The target is an archaeal type II toxin-antitoxin system toxin of the RelE/ParE family: MAKIREILGDNISFEGHFNTVFDSLKENRQQQIINWVRNCKEGKTMAISSDRIKDLLGFILRFRDTNFRIILTKKKNEYFIALFLDKHKYYENERRKLGI

The starting binder is a 125-residue nanobody: EVQLVESGGRLVRTGGSLRLSCAASGYTFSTYAMGWFRQAPGKEREVVAAIDRNGDFTWYADSVKGRFTISRDNAKNTVYLQMNSLKPEDTAVYYCARLKRPNWFTNSPEYYDYWGQGTQVTVSS

Backbone model:
Amino acid sequence: MAKIREILGDNISFEGHFNTVFDSLKENRQQQIINWVRNCKEGKTMAISSDRIKDLLGFILRFRDTNFRIILTKKKNEYFIALFLDKHKYYENERRKLGI
Amino acid sequence: EVQLVESGGRLVRTGGSLRLSCAASGYTFSTYAMGWFRQAPGKEREVVAAIDRNGDFTWYADSVKGRFTISRDNAKNTVYLQMNSLKPEDTAVYYCARLKRPNWFTNSPEYYDYWGQGTQVTVSS
């Protein structure tokens, strides 16, 4: 979590359960997420331009061996990150709302 | 058929300015991100700048940040590269390219599927 803020700066907001879930992950999984955030910041990942929200870019991380998903959004220079554990329907509804 | 045609490359002196244009045709320009890339003799092609479909997000290589500006005009199907404070190391063939999927955005060159023939920029001392 501190490493994510170091990468994205003070303009990052964390969904309320993100920190607790992130801290519970194995260290190698934490590092995978951190590396992914860095690659998103650097433009190396495939981002999706929202078709519903002006000026919004979406990044999605999934792992083959888990059901959880991470959505990182950028609107202008502000980032928001959320983690979705066991609720595919919540994740899919959020993607629909974001247009990504 | 998708076509990208660059123009505006020429010889300029160090410290000079130059504007490149890329005219696009054969597809729905406004749904695709675009990029400018360059290749100097004996070097690999590198990303210079990228812009998302609406121009809301841009990316720049560290070597050009603050000097180059990418922009687009979706009504004219054109993407631009304004180059200021030019240096000899900016000498290269400049290519514009289209990202291979609508609504996606990345600076990674492997995701660009159509490329122009390039325009030569030469910066003399």
């Amino acid at each position: 979590m501190a490493k994510i803020r170091e990468i994205l700066g003070d303009n990052i907001s964390f969904e309320g359960h993100f920190n607790t879930v992130f801290d519970s992950l194995k260290e190698n999984r934490q590092q995978q997420i951190i590396n992914w955030v860095r690659n998103c910041k650097e433009g190396k990942t495939m981002a999706i331009s929202s078709d519903r929200i002006k000026d919004l870019l979406g990044f999605i991380l999934r792992f083959r061996d888990t059901n959880f998903r991470i959505i990182l959004t950028k609107k202008k220079n502000e980032y928001f990150i959320a983690l979705f554990l066991d609720k595919h329907k919540y994740y899919e509804n959020e993607r629909r709302k974001l247009g990504i | 058929e998708v076509q990208l045609v660059e123009s505006g490359g020429r010889l300029v002196r160090t410290g000079g300015s130059l504007r490149l244009s890329c005219a696009a045709s054969g597809y729905t320009f406004s749904t695709y991100a675009m990029g400018w890339f360059r290749q100097a003799p004996g070097k690999e092609r590198e990303v210079v700048a990228a812009i998302d479909r609406n121009g809301d997000f841009t990316w720049y290589a560290d070597s050009v940040k603050g000097r180059f500006t990418i922009s687009r005009d979706n009504a004219k199907n054109t993407v631009y590269l304004q180059m200021n404070s030019l240096k000899p190391e900016d000498t290269a063939v400049y290519y514009c390219a289209r990202l291979k999927r609508p609504n996606w955005f990345t600076n990674s060159p492997e995701y660009y599927d159509y490329w122009g023939q390039g325009t030569q920029v030469t910066v003399s001392s």

The site centres on target residues E42 to D51, mostly loop, along with loop residues K54 and D55 and strand residues L56, L57 and K74. The binder's CDR3 runs along the first stretch and hydrogen bonds to its backbone, while CDR2 reaches both regions. Numbering is sequential along each chain and follows no antibody scheme.

Nothing here is measured in a lab: every structure and outcome is computed. Each mutant is built on the best design so far, the incumbent, and all mutations are in the binder.

## Mutant 1, in CDR3

The F105->S, T106->Y mutant is set against the starting design, and its predicted binding is far inferior. Originally, F105 pairs its backbone with target A47 and rests against target L57, while T106 hydrogen bonds to the backbone of target G43 and T45. The mutant cannot be placed reliably. Losing a ring at 105, adding bulk at 106, or both may be responsible.

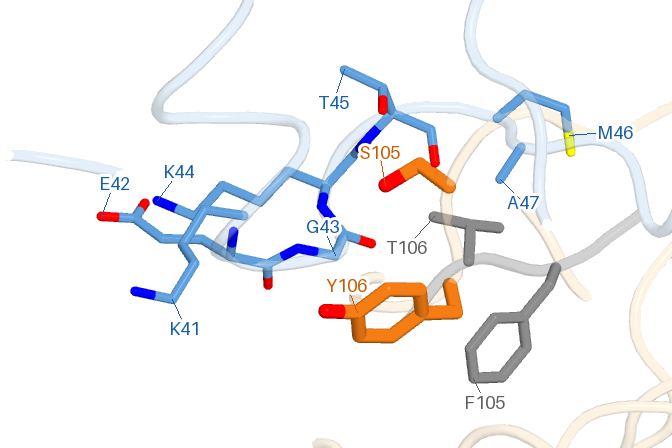
F105->S and T106->Y laid onto the earlier pose near target K41 to A47, with old side chains gray, new ones orange and target residues blue. Throughout, dashed lines are the polar contacts of just the one model drawn; the discussion ignores those that don't recur across predictions.

## Mutant 2, in CDR3

S108->V with P109->E improves predicted target engagement. S108 hydrogen bonds to the backbone of target K44, whereas valine packs against that residue, perhaps exploiting the nonpolar part of the lysine. Position 109 has no steady target contact either way, though an indirect contribution is possible. Both mutations enter the incumbent.

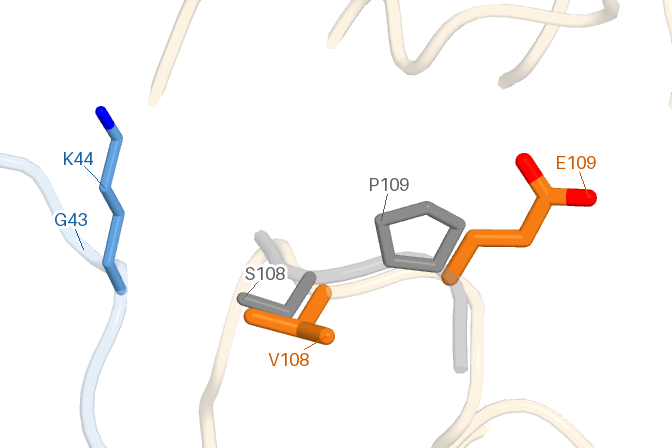
S108->V and P109->E with target G43 and K44.

## Mutant 3, in CDR2

The D52->S mutant, modelled with the target, appears to be a weaker binder than the incumbent and is dropped. Aspartate and serine both merely graze target S49, so the contacts do not explain the loss.

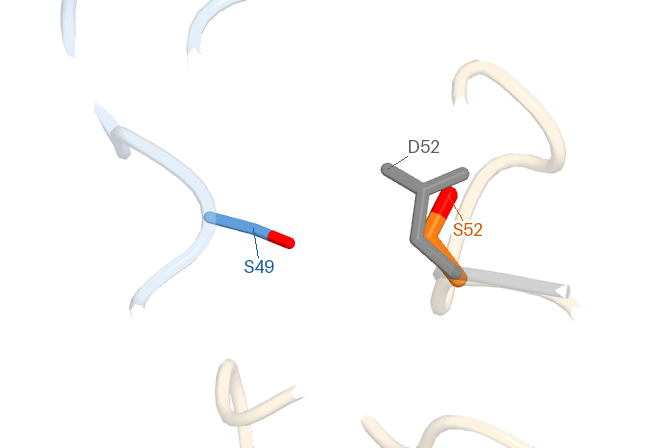
D52->S beside target S49.

## Mutant 4, in CDR3

Carrying N107->I, the binder is predicted to bind less well than the incumbent. Isoleucine keeps the backbone pairing and packing with target G43, but loses asparagine's hydrogen bond to the backbone of target E42. A hydrocarbon side chain cannot supply that bond, which plausibly accounts for the decline.

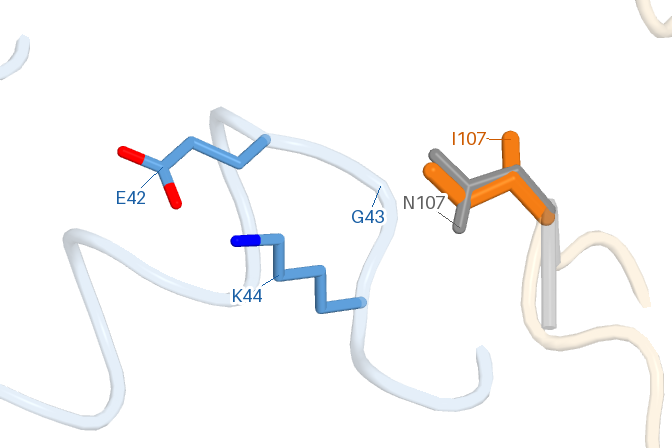
N107->I with target E42, G43 and K44.

## Mutant 5, in CDR3

If you make T106->V and V108->Q, predicted binding goes down sharply. In the incumbent, T106 bonds to the backbone of target G43 and T45 and touches target M46, while V108 lies against target K44. No dependable pose emerges for the mutant. Valine has threonine's shape without its hydroxyl, making that group a suspect, but the glutamine may also contribute.

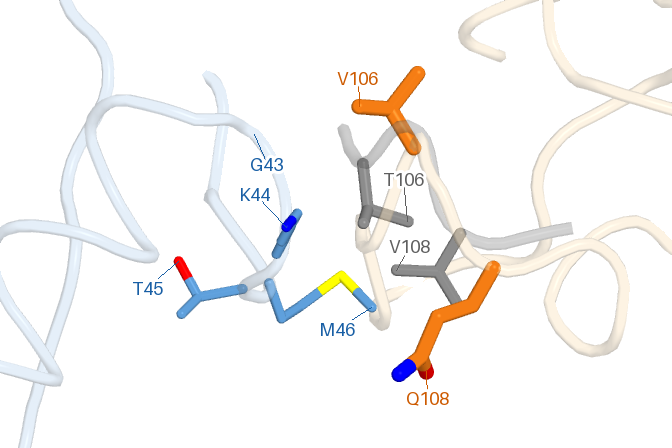
T106->V and V108->Q superimposed on the earlier pose, with target G43 to M46.

## Mutant 6, in CDR3

Set against the incumbent, N107->A is inferior in computed binding. Alanine retains the backbone pairing with target G43, but gives up the packing there and the bond to target E42. Isoleucine keeps that packing and also falls behind, so the missing E42 bond is the likeliest common cause.

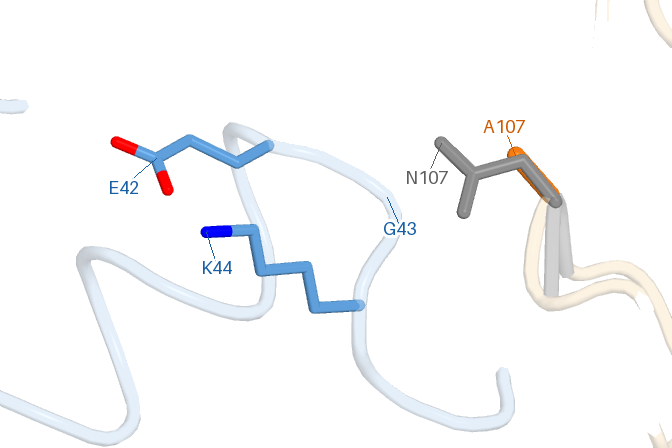
N107->A with target E42, G43 and K44.

## Mutant 7, in CDR3

N103->Y with T106->H greatly reduces predicted engagement. The incumbent's N103 pairs backbone to backbone with target S49, and T106 holds the backbone of target G43 and T45. Rings may be hard to fit so close to the target's main chain, but the modelled complex is too uncertain to show this.

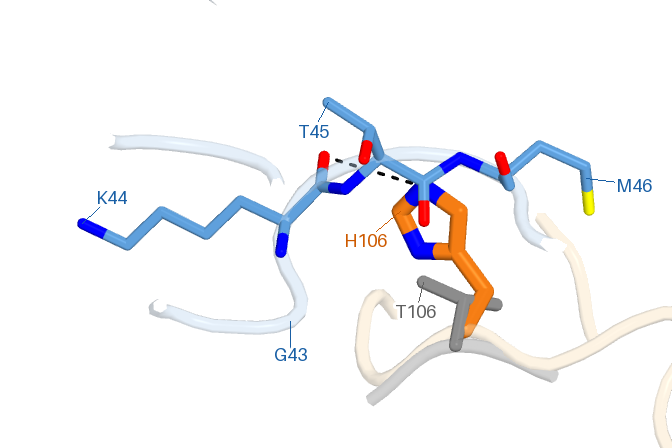
T106->H with target G43 to M46.

## Mutant 8, in CDR2 and CDR3

In modelling, the F57->M, T106->Q mutant seems a much weaker binder. F57 normally nestles against target D55, L56, L57 and K74, so these mutations alter both that patch and the T106 hydrogen bonding site. With no trustworthy pose and two changes at once, the loss cannot be apportioned.

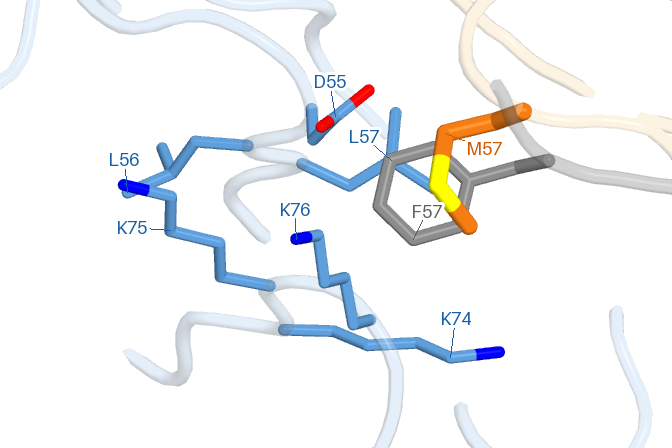
F57->M with target D55 to L57 and K74 to K76.

## Mutant 9, in CDR2

Carrying F57->M alone, the binder is severely impaired in predicted binding. Methionine still meets target D55 and L57 and reaches K75, but leaves L56 and K74. A flexible hydrophobic chain appears to be a poor substitute for a broad, rigid ring, even with T106 intact. The incumbent remains mutant 2.

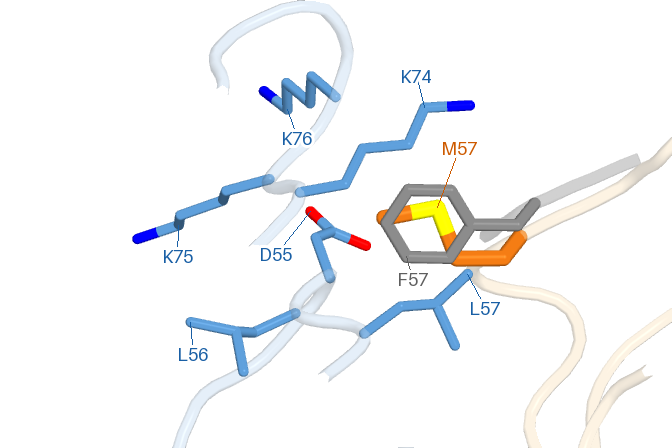
F57->M among target D55, L56, L57, K74 and K75.

## Mutant 10, in CDR3

If you make W104->H, predicted binding goes up. Tryptophan contacts only target M46, whereas histidine contacts M46, A47 and I48, and binder L99 now reaches M46 too. The smaller ring may let CDR3 settle closer to the target loop. This mutant becomes the incumbent.

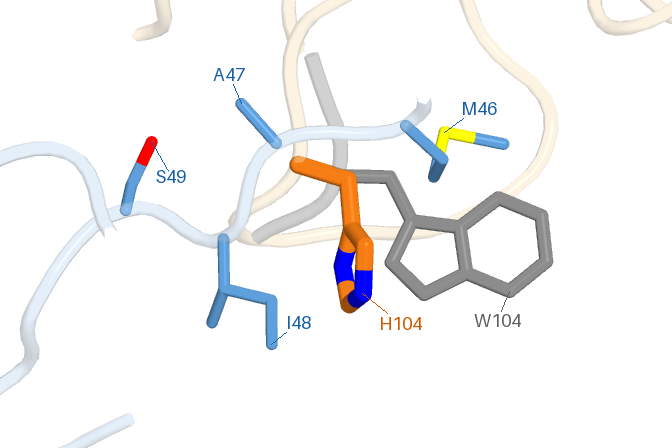
W104->H with target M46 to S49.

## Mutant 11, in CDR2

Compared with the incumbent, the R53->K, D56->V mutant has superior predicted binding. Position 53 exchanges a hydrogen bond to the backbone of target S50 for packing against target S49. Valine still touches target D55 but no longer puts a negative charge beside it, which should relieve repulsion. Elsewhere, binder N54 gains a bond to the backbone of target K54, and binder R101 meets target M46. Neither mutation can be credited alone, and both are carried forward.

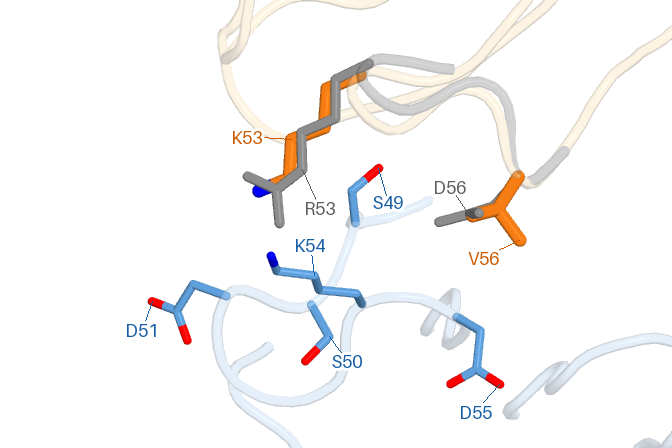
R53->K and D56->V with target S49, S50, D51, K54 and D55.

## Mutant 12, in CDR2 and CDR3

K53->W with H104->E leaves predicted engagement far below the incumbent's. Tryptophan still touches target S49, while glutamate keeps target M46 but loses I48. Binder N54 loses its bond to target K54, and binder L99 and R101 leave M46. A charge may suit this hydrophobic patch poorly, or the bulk at 53 may disturb the fit.

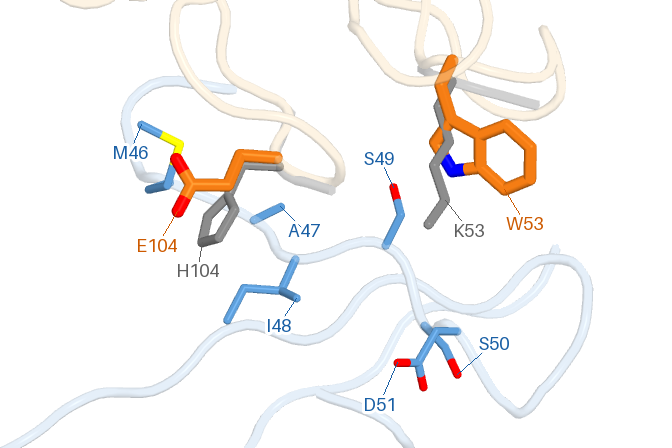
K53->W and H104->E with target M46 to D51.

## Mutant 13, in CDR3

The modelled L99->Y, R101->I mutant looks a far weaker binder. Both original residues press against target M46, and their replacements only brush it. The pose shifts, binder Y111 also leaves M46, and binder T106 loses its bonds to target G43 and T45. Packing around the methionine may therefore help align the neighbouring hydrogen bonds.

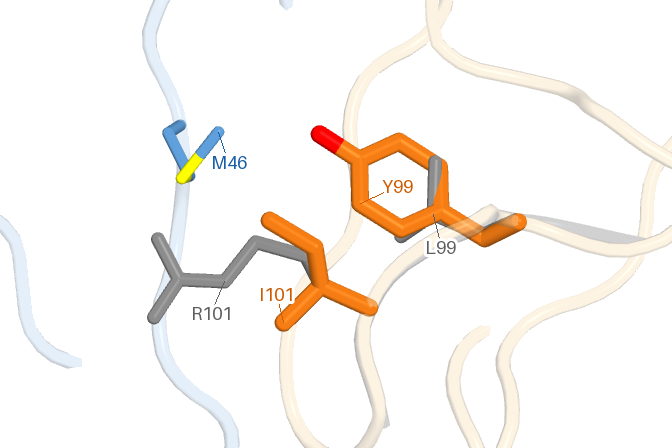
L99->Y and R101->I around target M46.

## Mutant 14, in CDR3

With N103->D and F105->V, the binder is expected to bind much less well. The original residues pair with the backbone of target S49 and A47, and the F105 ring contacts target L57. The mutant's placement is unresolved. Both mutants that remove this ring fare badly, suggesting it matters, but each carries a second mutation.

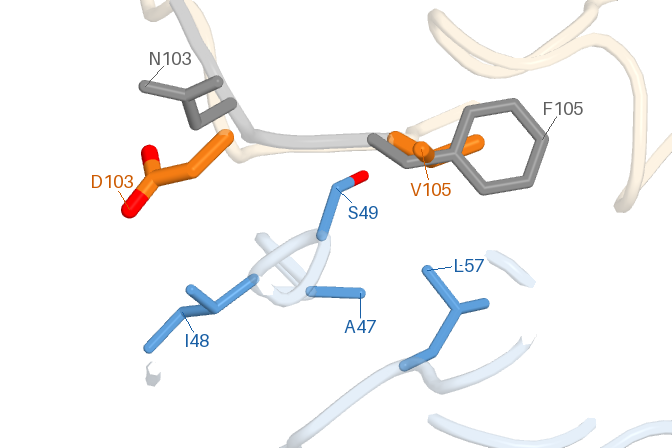
N103->D and F105->V laid onto the earlier pose, with target A47, I48, S49 and L57.

## Mutant 15, in CDR2 and CDR3

If you make N54->W and N107->R, predicted binding stays about level, and the incumbent stands. Tryptophan trades the bond to the backbone of target K54 for packing there and a bond to the backbone of target S50. Arginine preserves the contacts with target E42 and G43, consistent with the E42 bond mattering. It also leans on target K44, bringing like charges together, so gains and costs may cancel.

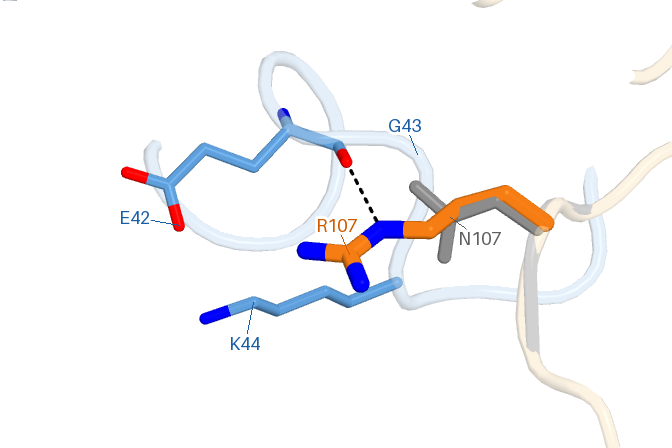
N107->R with target E42, G43 and K44.

## Mutant 16, in CDR2

Set against the incumbent, F57->N is far inferior in predicted binding. Asparagine keeps target L57 but loses D55, L56 and K74. Binder N54 also loses its bond to target K54, and binder L99 its contact with target M46. Polar and hydrophobic replacements both do poorly, which points to the ring's size and shape.

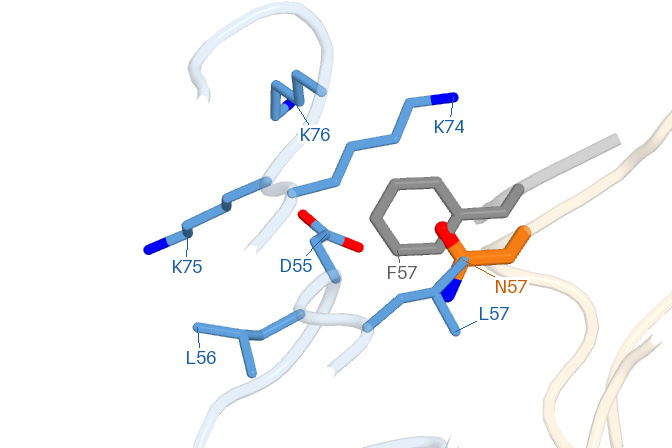
F57->N with target D55 to L57 and K74 to K76.

## Mutant 17, in CDR3

N103->S gives predicted engagement comparable to the incumbent's and is not kept. Serine preserves the backbone pairing with target S49 and adds a hydrogen bond to target D51. Binder K53 gains a salt bridge to D51, while binder N54 loses its bond to target K54. New polar contacts need not bring a net gain, perhaps because they replace bonds to water.

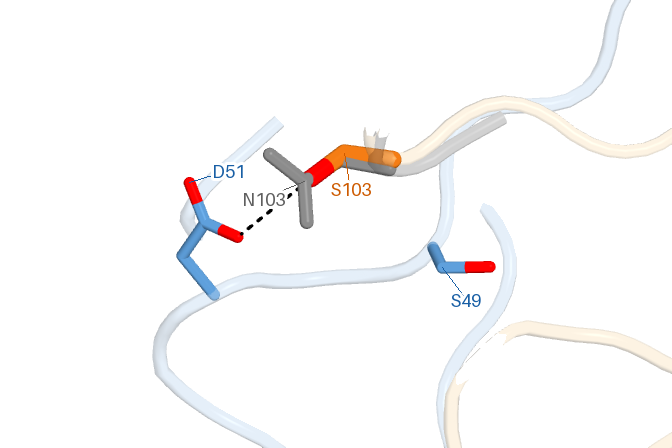
N103->S with target S49 and D51.

## What this target wants

The best design overall is mutant 11: EVQLVESGGRLVRTGGSLRLSCAASGYTFSTYAMGWFRQAPGKEREVVAAIDKNGVFTWYADSVKGRFTISRDNAKNTVYLQMNSLKPEDTAVYYCARLKRPNHFTNVEEYYDYWGQGTQVTVSS

It carries R53->K, D56->V, W104->H, S108->V and P109->E. Its interface is modelled with confidence, and its predicted binding is far better than the starting design's.

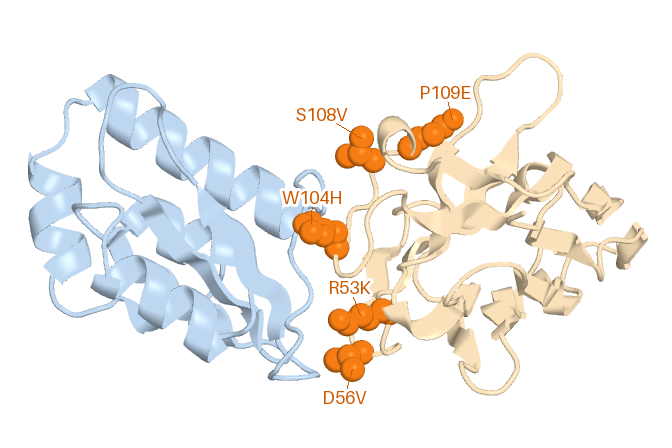
The whole final complex, with the target pale blue, the binder pale orange and side chains that differ from the start as orange spheres.

The predictions favor a CDR3 that follows the target backbone from E42 to S49, using binder positions 103, 105, 106 and 107. Position 103 accepts asparagine or serine, and 107 appears to need a side chain able to bond to target E42, whose backbone binder W59 also holds. F105 and T106 are best retained, although neither is mutated alone.

For packing, the predictions favor the aromatic F57 against the target's D55 to L57 and K74 patch, and a compact histidine at 104 beside target M46 and I48. Binder L99, R101 and Y111 complete the cluster around M46. Valines at 56 and 108, against target D55 and K44, and lysine at 53, against target S49, are favored too, with evidence only from paired mutations.

The predictions argue against methionine or asparagine at 57, nonpolar side chains at 107, and serine at 52. More tentatively, they discourage disturbing the M46 cluster or placing negative charge beside target D55 or the M46 and I48 patch.